# Shaping a nanobody against a Brevibacterium winged helix-turn-helix protein

The target is a winged helix-turn-helix DNA-binding protein from Brevibacterium, or one domain of it.

Target sequence: MTVASQHADRITMARRDAAEWVHRRGDGITRCTEQMSLLRVLAASVNEQWESDWTTKDLATAIGLSEEAVKHHLDVLGEQHAVYRFAINPDGQPASVPFTLNRFYPQRANVWGREPWLWR

Starting nanobody, numbered sequentially along the chain: QVQLVETGGGLVQAGGSLRLSCAASGNISSIIAMGWFRQAPGKQRELVAAITSDGSTKYADSVKGRFTISRDNTKGSVYLQMNSLKPEDTAVYYCAALVKRSPGLFIEYWGRGTQVTVSS

Modelled complex:
């Protein structure tokens, strides 16, 4: 097994684990069909750190919604502590960063105690 | 939006003490957590201590019992009392503030850092 093949296997496992997470936790997070579709799309595209690299425009195209509707749904999922974004913003403007699924749901992220990037 | 200024770094002998101060200015009412990170040459930046707006604290295992974080909510200031300093504590110490921009969206602001050097 090559280094590139080992990397691809770990991503496949992360996506399988994230899909299982949506199955186990999704009904506790939301009853909204559109929000559930967002969770499934994000889970299917995570990296090993459970980060999914989408723009809101591309998500809107993928699920057949307006970008404004997607932004609203992502706000609701954030309020439920299910989906986060963390940006470094020296000018006060949010940077484009991936969406992070909260694999520890329903626990709230202690934003500097539980987030993977804080351990590095 | 938020500016952070560290003071209190310097050179100290092993076993000594230092107190770091961080002053936040700008839109400080939106800060949900403040903390100290450190980075030694050739190492990854690591969380040292954090405090939330509700007063909850978190410490790295390597500093528990020696370092104490505290804050002054009225001034937007955070402090790190460092006792029983070791050469291994030598690093640049950064103040950081976490702002919640919207549900699920967090912005980090960072100070310029202050050098702490612990000599044997």
């Amino acid at each position: 097994m090559t280094v590139a093949s080992q990397h691809a296997d770990r991503i496949t496992m992360a996506r399988r684990d994230a899909a299982e997470w949506v199955h186990r936790r999704g009904d506790g997070i939301t009853r909204c069909t559109e929000q559930m579709s967002l969770l499934r799309v994000l889970a299917a595209s995570v990296n090993e750190q459970w980060e999914s690299d989408w723009t809101t425009k591309d998500l809107a195209t993928a699920i057949g919604l307006s970008e404004e509707a997607v932004k609203h749904h992502l706000d609701v999922l954030g309020e439920q502590h299910a989906v986060y974004r963390f940006a470094i913003n020296p000018d006060g403007q949010p940077a484009s960063v991936p969406f992070t699924l909260n694999r520890f749901y329903p626990q709230r992220a202690n934003v500097w105690g539980r987030e993977p990037w804080l351990w590095r | 939006q938020v500016q952070l200024v560290e003071t209190g770094g310097g050179l100290v002998q092993a076993g000594g003490s230092l107190r770091l101060s961080c002053a936040a200015s700008g839109n400080i009412s939106s800060i949900i957590a403040m903390g100290w990170f450190r980075q030694a040459p050739g190492k990854q930046r690591e969380l040292v201590a954090a405090i939330t707006s509700d007063g909850s604290t978190k410490y790295a295992d390597s500093v528990k019992g020696r370092f104490t974080i505290s804050r002054d909510n009225t001034k937007g200031s955070v402090y790190l009392q460092m006792n029983s300093l070791k050469p291994e504590d030598t690093a640049v110490y950064y103040c950081a503030a976490l702002v919640k921009r919207s549900p699920g969206l967090f912005i980090e602001y960072w100070g310029r850092g202050t050098q702490v050097t612990v000599s044997s």

All structures and binding changes here come from computer prediction rather than laboratory measurement.

## CDR3 and its flanks

Q: What does Y to L at position 109, at the end of CDR3, do to the starting nanobody?

A: The mutant is predicted to bind worse. Binder Y109 only grazes target N89 and G92, yet with leucine the complex cannot be modelled reliably. Such light contacts do not explain the loss. The starting design remains the template, the best design so far, on which each mutant is built.

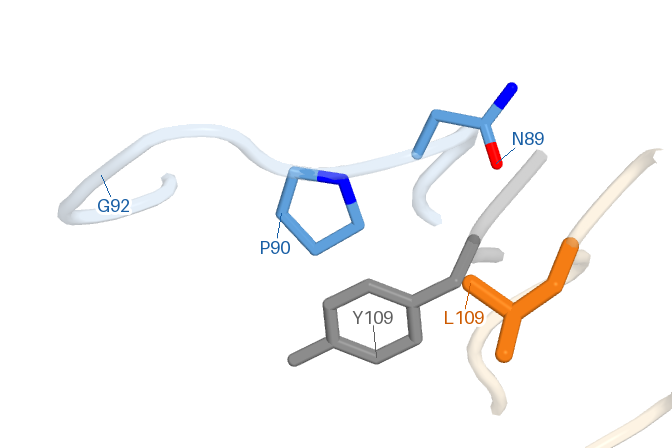
Y to L at position 109 near target N89, P90 and G92, with the old side chain gray, the new one orange and target residues blue. In every panel, a dashed line is a polar contact in that particular model; the discussion ignores those that don't recur across predictions.

Q: What about A to V at position 97 together with I to M at position 107, both in CDR3?

A: Computed binding goes down. In the template, binder A97 brushes target W112 and binder I107 rests against target N89. Both replacements ask for more room, but the mutant yields no dependable complex, and neither can be blamed alone.

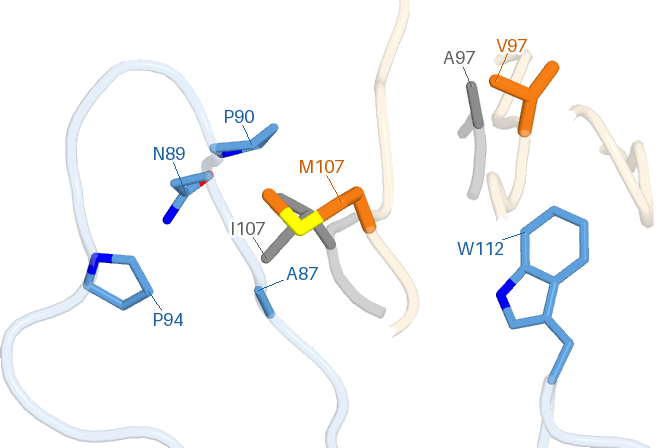
A to V at position 97 and I to M at position 107, with target A87, N89, P90 and W112.

Q: How does Y to F at position 109 fare?

A: Predicted binding is about the same, so tyrosine stays. Phenylalanine keeps the aromatic ring and lies against target N89. Set beside the leucine result, this suggests that the ring is useful while the hydroxyl is dispensable.

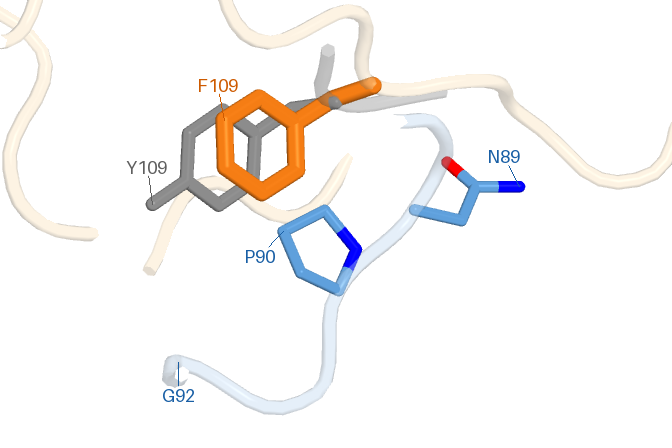
Y to F at position 109, beside target N89, P90 and G92.

Q: What follows from L to S at position 98 and E to T at position 108, both in CDR3?

A: This mutant is predicted to bind more tightly and becomes the template. Serine touches target V111 and W112, as leucine did. Threonine preserves the backbone hydrogen bonds to target A87 and N89, and now also packs against target W112 and hydrogen bonds to it. Elsewhere, binder K100 gains a salt bridge to target E79. Smaller, neutral side chains may fit better around the tryptophan, though the share of each replacement is unknown.

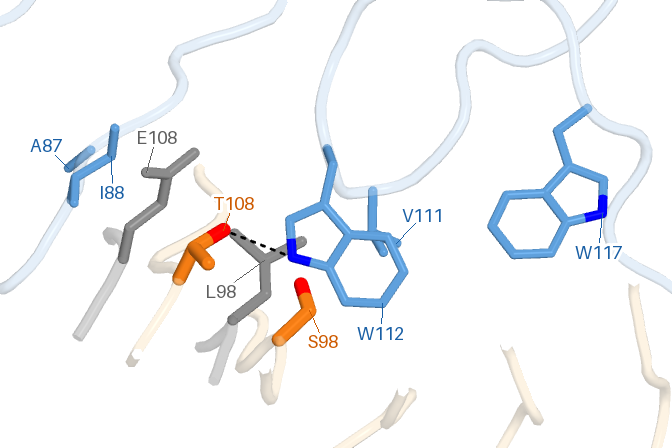
L to S at position 98 and E to T at position 108, with target A87, I88, V111 and W112.

## The face around target W112 and its edges

Q: What happens with I to Y at position 32 in CDR1, plus I to L at position 107 in CDR3?

A: The pair is predicted to impair binding and is dropped. Tyrosine leans on target V111, which isoleucine only skimmed, while binder position 107 stays in faint contact with target A87. Binder K58 reaches target W119, but binder A33 loses that residue and binder S98 loses target V111. The large ring may displace its neighbours, although the leucine could also contribute.

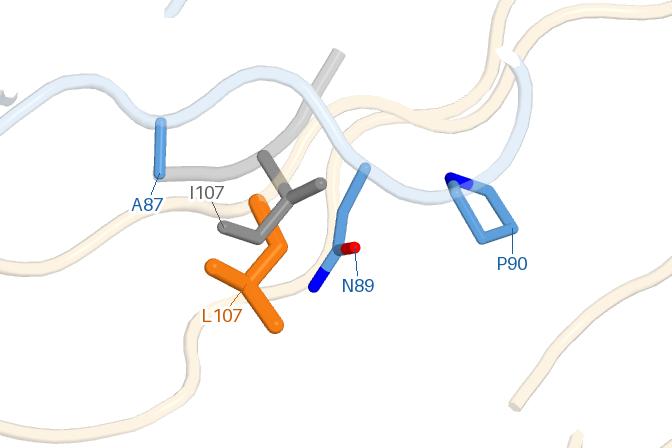
I to L at position 107, near target A87, N89 and P90.

Q: And A to F at position 33 in CDR1, with A to V at position 50 in CDR2?

A: The mutant is inferior by the score. Both alanines lie against target W112, with binder A33 also touching target W119 and binder A50 touching target W117. Phenylalanine meets target V111 instead, and valine keeps only W112. Binder K58, S98 and F106 also give up contacts, so the combined bulk probably disturbs a close fit.

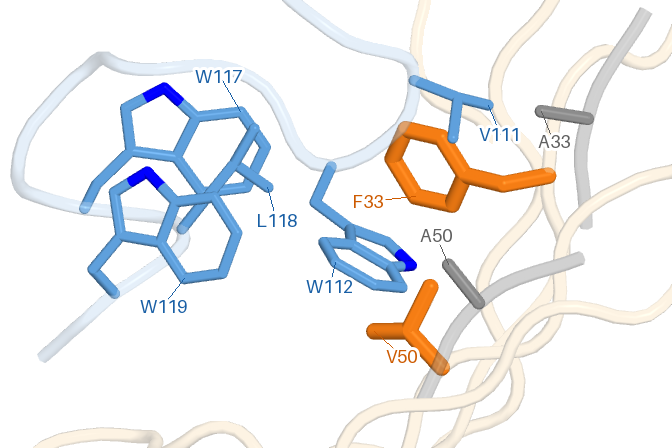
A to F at position 33 and A to V at position 50, with target V111, W112, W117 and W119.

Q: What is the effect of S to I at position 56 in CDR2?

A: Computed binding is essentially unchanged, and serine stays. Neither side chain makes lasting contact with the target. The salt bridge from binder K100 to target E79 disappears without evident cost, which suggests that it contributes little.

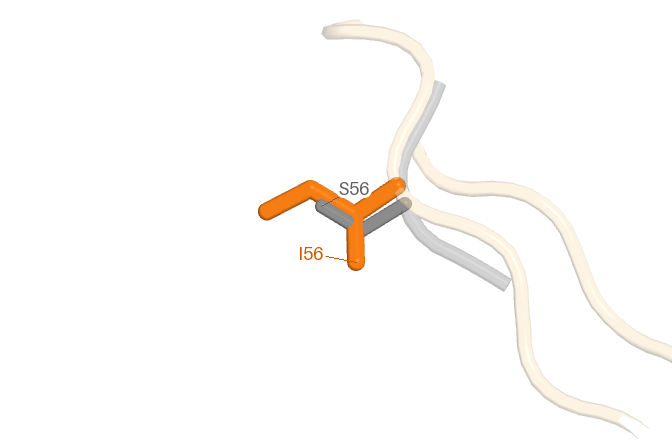
S to I at position 56, with no target residue close enough to be drawn.

Q: How does A to Y at position 96, at the base of CDR3, turn out?

A: It is predicted to bind about as well as the template and is not kept. Alanine touches target W112; tyrosine also hydrogen bonds to that residue's backbone and reaches target G113 and W119. The nanobody shifts, so that its T52 and K58 meet target W112, while its F37 leaves W112 and its A33 and T52 leave W119. Gains and losses appear to cancel.

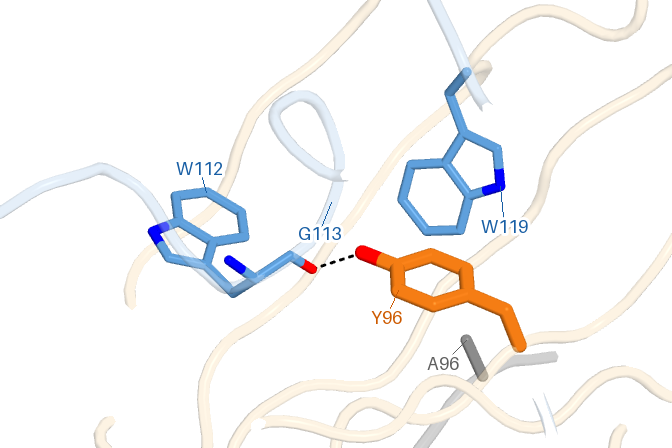
A to Y at position 96, with target W112, G113 and W119.

Q: What comes of I to T at position 32 in CDR1?

A: Predicted binding holds roughly level, and the template stands. Like isoleucine, threonine only brushes target V111 and W119, though binder A33 loses its contact with W119. This peripheral position seems to tolerate a smaller, more polar residue.

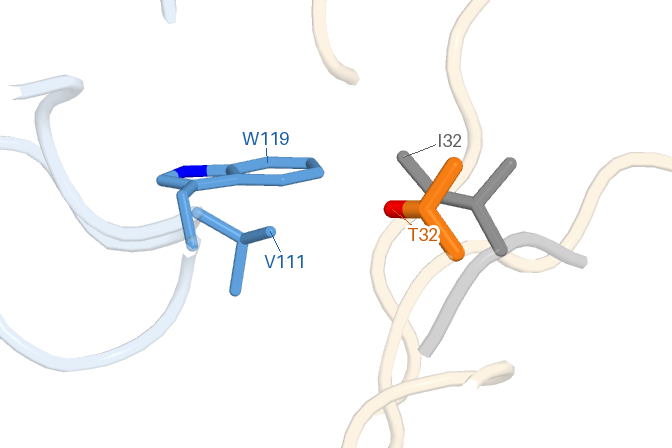
I to T at position 32, near target V111 and W119.

Q: What about T to W at position 108 in CDR3?

A: The mutant is predicted to bind far worse. Threonine combines backbone bonds to target A87 and N89 with a hydrogen bond and packing at target W112. With tryptophan, no reliable arrangement of the complex emerges. A plausible reason is that its large, rigid rings cannot fit beside W112 while the backbones stay paired.

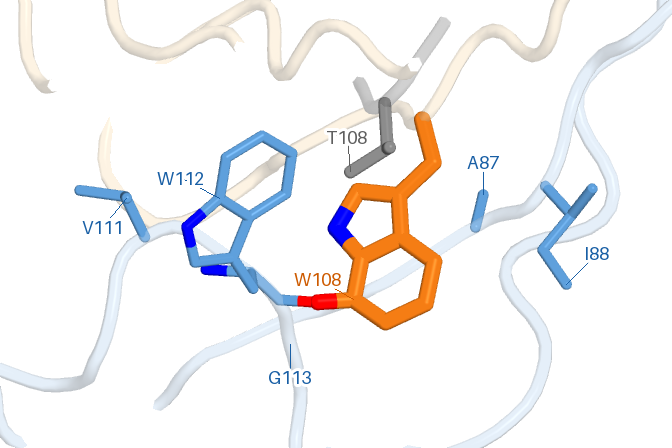
T to W at position 108, with target A87, I88, V111 and W112.

Q: What does K to E at position 58 in CDR2 do?

A: Computed binding goes up, and this mutant becomes the template. Lysine lay against target W117, whereas glutamate has no consistent partner. Elsewhere, binder S98 hydrogen bonds to the backbone of target V111, binder I107 settles on target A87, and the backbone of binder W110 bonds to target N89. Binder A33 and T52 lose target W119, and binder K100 loses its salt bridge. The benefit may be indirect, since no contact of the glutamate explains it.

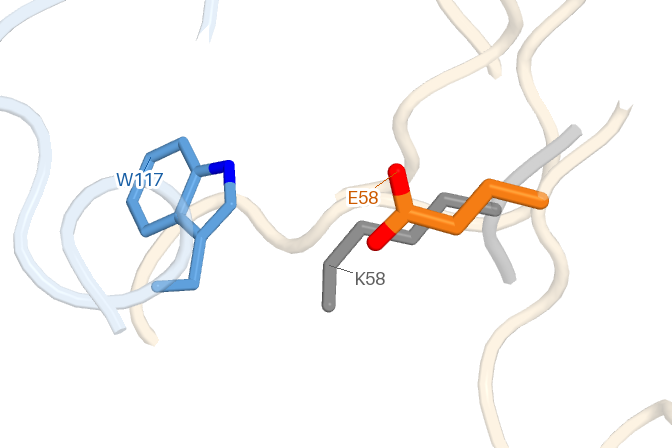
K to E at position 58, beside target W117.

## CDR3 along the target's strand and helix

Q: How does F to R at position 106 in CDR3 fare?

A: It is predicted to bind more weakly. Arginine retains the backbone bonds to target R85 and A87 and the packing against target Y84 and F86, but loses target V111. Binder K100 and S102 gain polar contacts with target E79 and D75, respectively, while binder P103 trades those residues for target K71 and binder A50 leaves target W112. The new contacts apparently cannot make up for an aromatic ring in this hydrophobic patch.

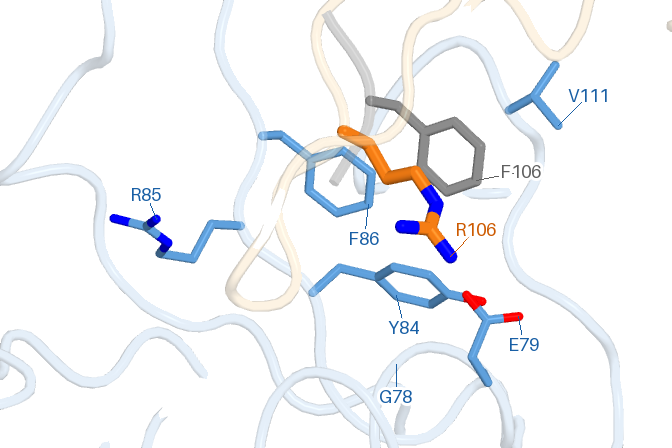
F to R at position 106, with target E79, Y84, R85, F86 and V111.

Q: What results from I to E at position 32 in CDR1 and P to K at position 103 in CDR3?

A: Together they are predicted to impair binding. In the current template binder I32 rests on target V111, a contact that glutamate loses. Lysine lies against target D75 and E79 as proline did, but forms no salt bridge with them. Binder contacts around target N89 and P90 also rearrange. Lost hydrophobic packing, lost proline rigidity or both could be responsible.

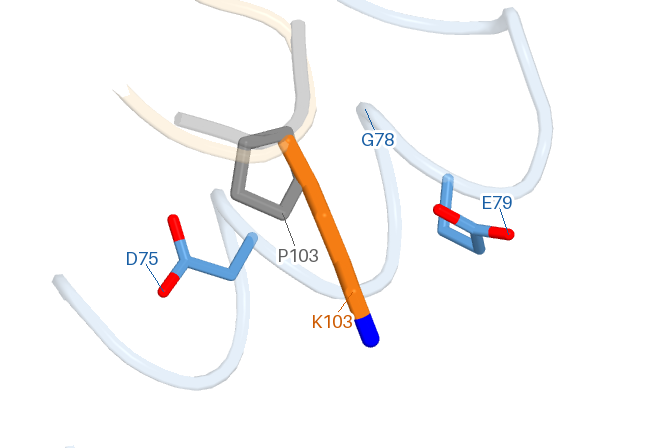
P to K at position 103, facing target D75, G78 and E79.

Q: What happens with L to I at position 105 in CDR3?

A: Computed binding goes down sharply. Both isomers lie against target R85. Further along, binder I107 and Y109 lose target P90, and binder W110 loses its bond to target N89. Isoleucine branches next to the backbone and may sit awkwardly here, but the contacts do not account for so large a fall.

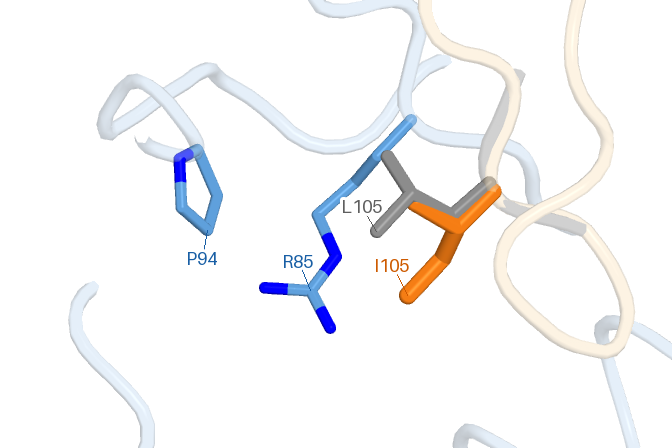
L to I at position 105, with target R85 and P94.

Q: And L to Y at position 105?

A: This replacement is predicted to improve binding and joins the template. Tyrosine also rests on target R85, and its flat ring may suit arginine's planar, charged tip. The same contacts with target P90 and N89 vanish as with isoleucine, so their loss is unlikely to explain that mutant's result. Side-chain shape is the likelier distinction.

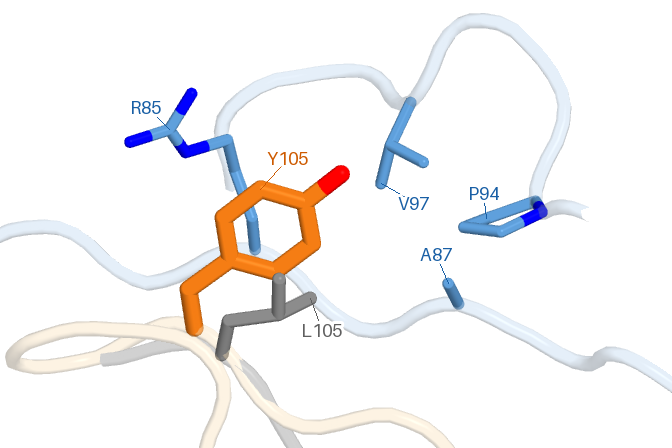
L to Y at position 105, with target R85, A87, P94 and V97.

Q: What is the effect of G to T at position 104 in CDR3?

A: The mutant is predicted to bind far more weakly. The backbone bond to target R85 survives, threonine adds contacts with target L74 and D75, and binder Y105 reaches target A87. More contact need not mean a better fit: glycine probably allows a backbone shape, or a close approach to the helix, that threonine strains.

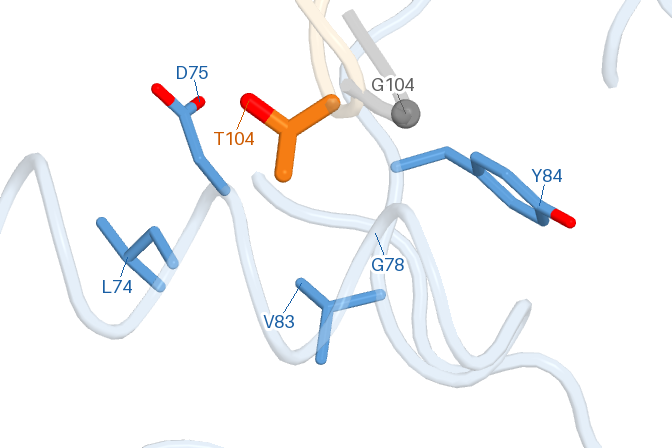
G to T at position 104, with target L74, D75, G78, V83 and Y84.

Q: What about G to P at position 35 in CDR1, with F to V at position 106 in CDR3?

A: The mutant is far inferior by the score. Valine keeps the backbone bonds and the contact with target F86, but loses target Y84 and V111. Proline presses on target W112, which glycine hardly reached. The nanobody shifts, and its A96, S98 and T108 all lose their packing against that tryptophan. Either replacement, or both, could drive the decline.

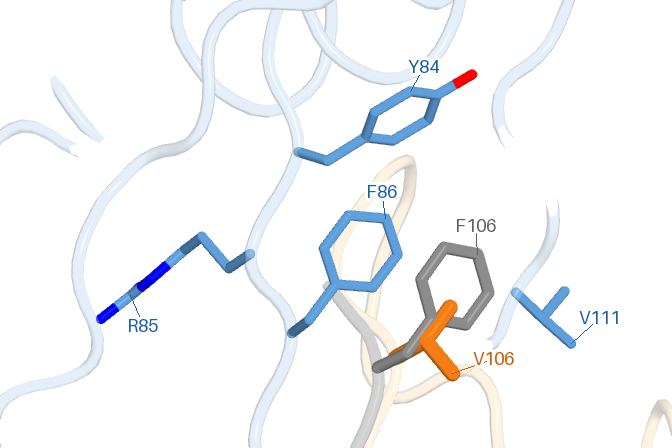
F to V at position 106, with target Y84, R85, F86 and V111.

## The whole interface

The best design carries K to E at position 58, L to S at position 98, L to Y at position 105 and E to T at position 108. It is predicted to bind far better than the starting nanobody, with a confidently modelled interface.

Final sequence: QVQLVETGGGLVQAGGSLRLSCAASGNISSIIAMGWFRQAPGKQRELVAAITSDGSTEYADSVKGRFTISRDNTKGSVYLQMNSLKPEDTAVYYCAASVKRSPGYFITYWGRGTQVTVSS

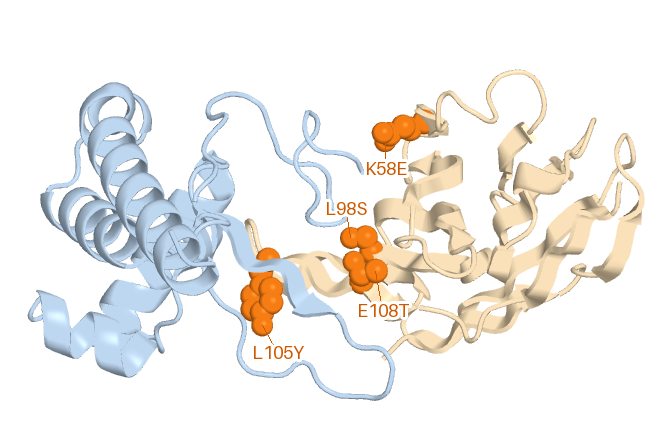
The final complex, with the target pale blue, the binder pale orange and side chains that differ from the start as orange spheres.

The predictions favor a CDR3 whose backbone at positions 104, 106 and 108 pairs with target R85, A87 and N89. Along this stretch they prefer glycine at 104, tyrosine at 105 against target R85, and phenylalanine at 106 against target Y84, F86 and V111. They also favor an aromatic ring at binder position 109 and glutamate over lysine at 58.

Around target W112, the favored surface combines binder F37 with small residues: A33, A50, A96 and the jointly introduced S98 and T108. The changes to avoid, by these predictions, are threonine at 104, isoleucine at 105, loss of the ring at 106 or 109, tryptophan at 108, and added bulk at 33 and 50 together.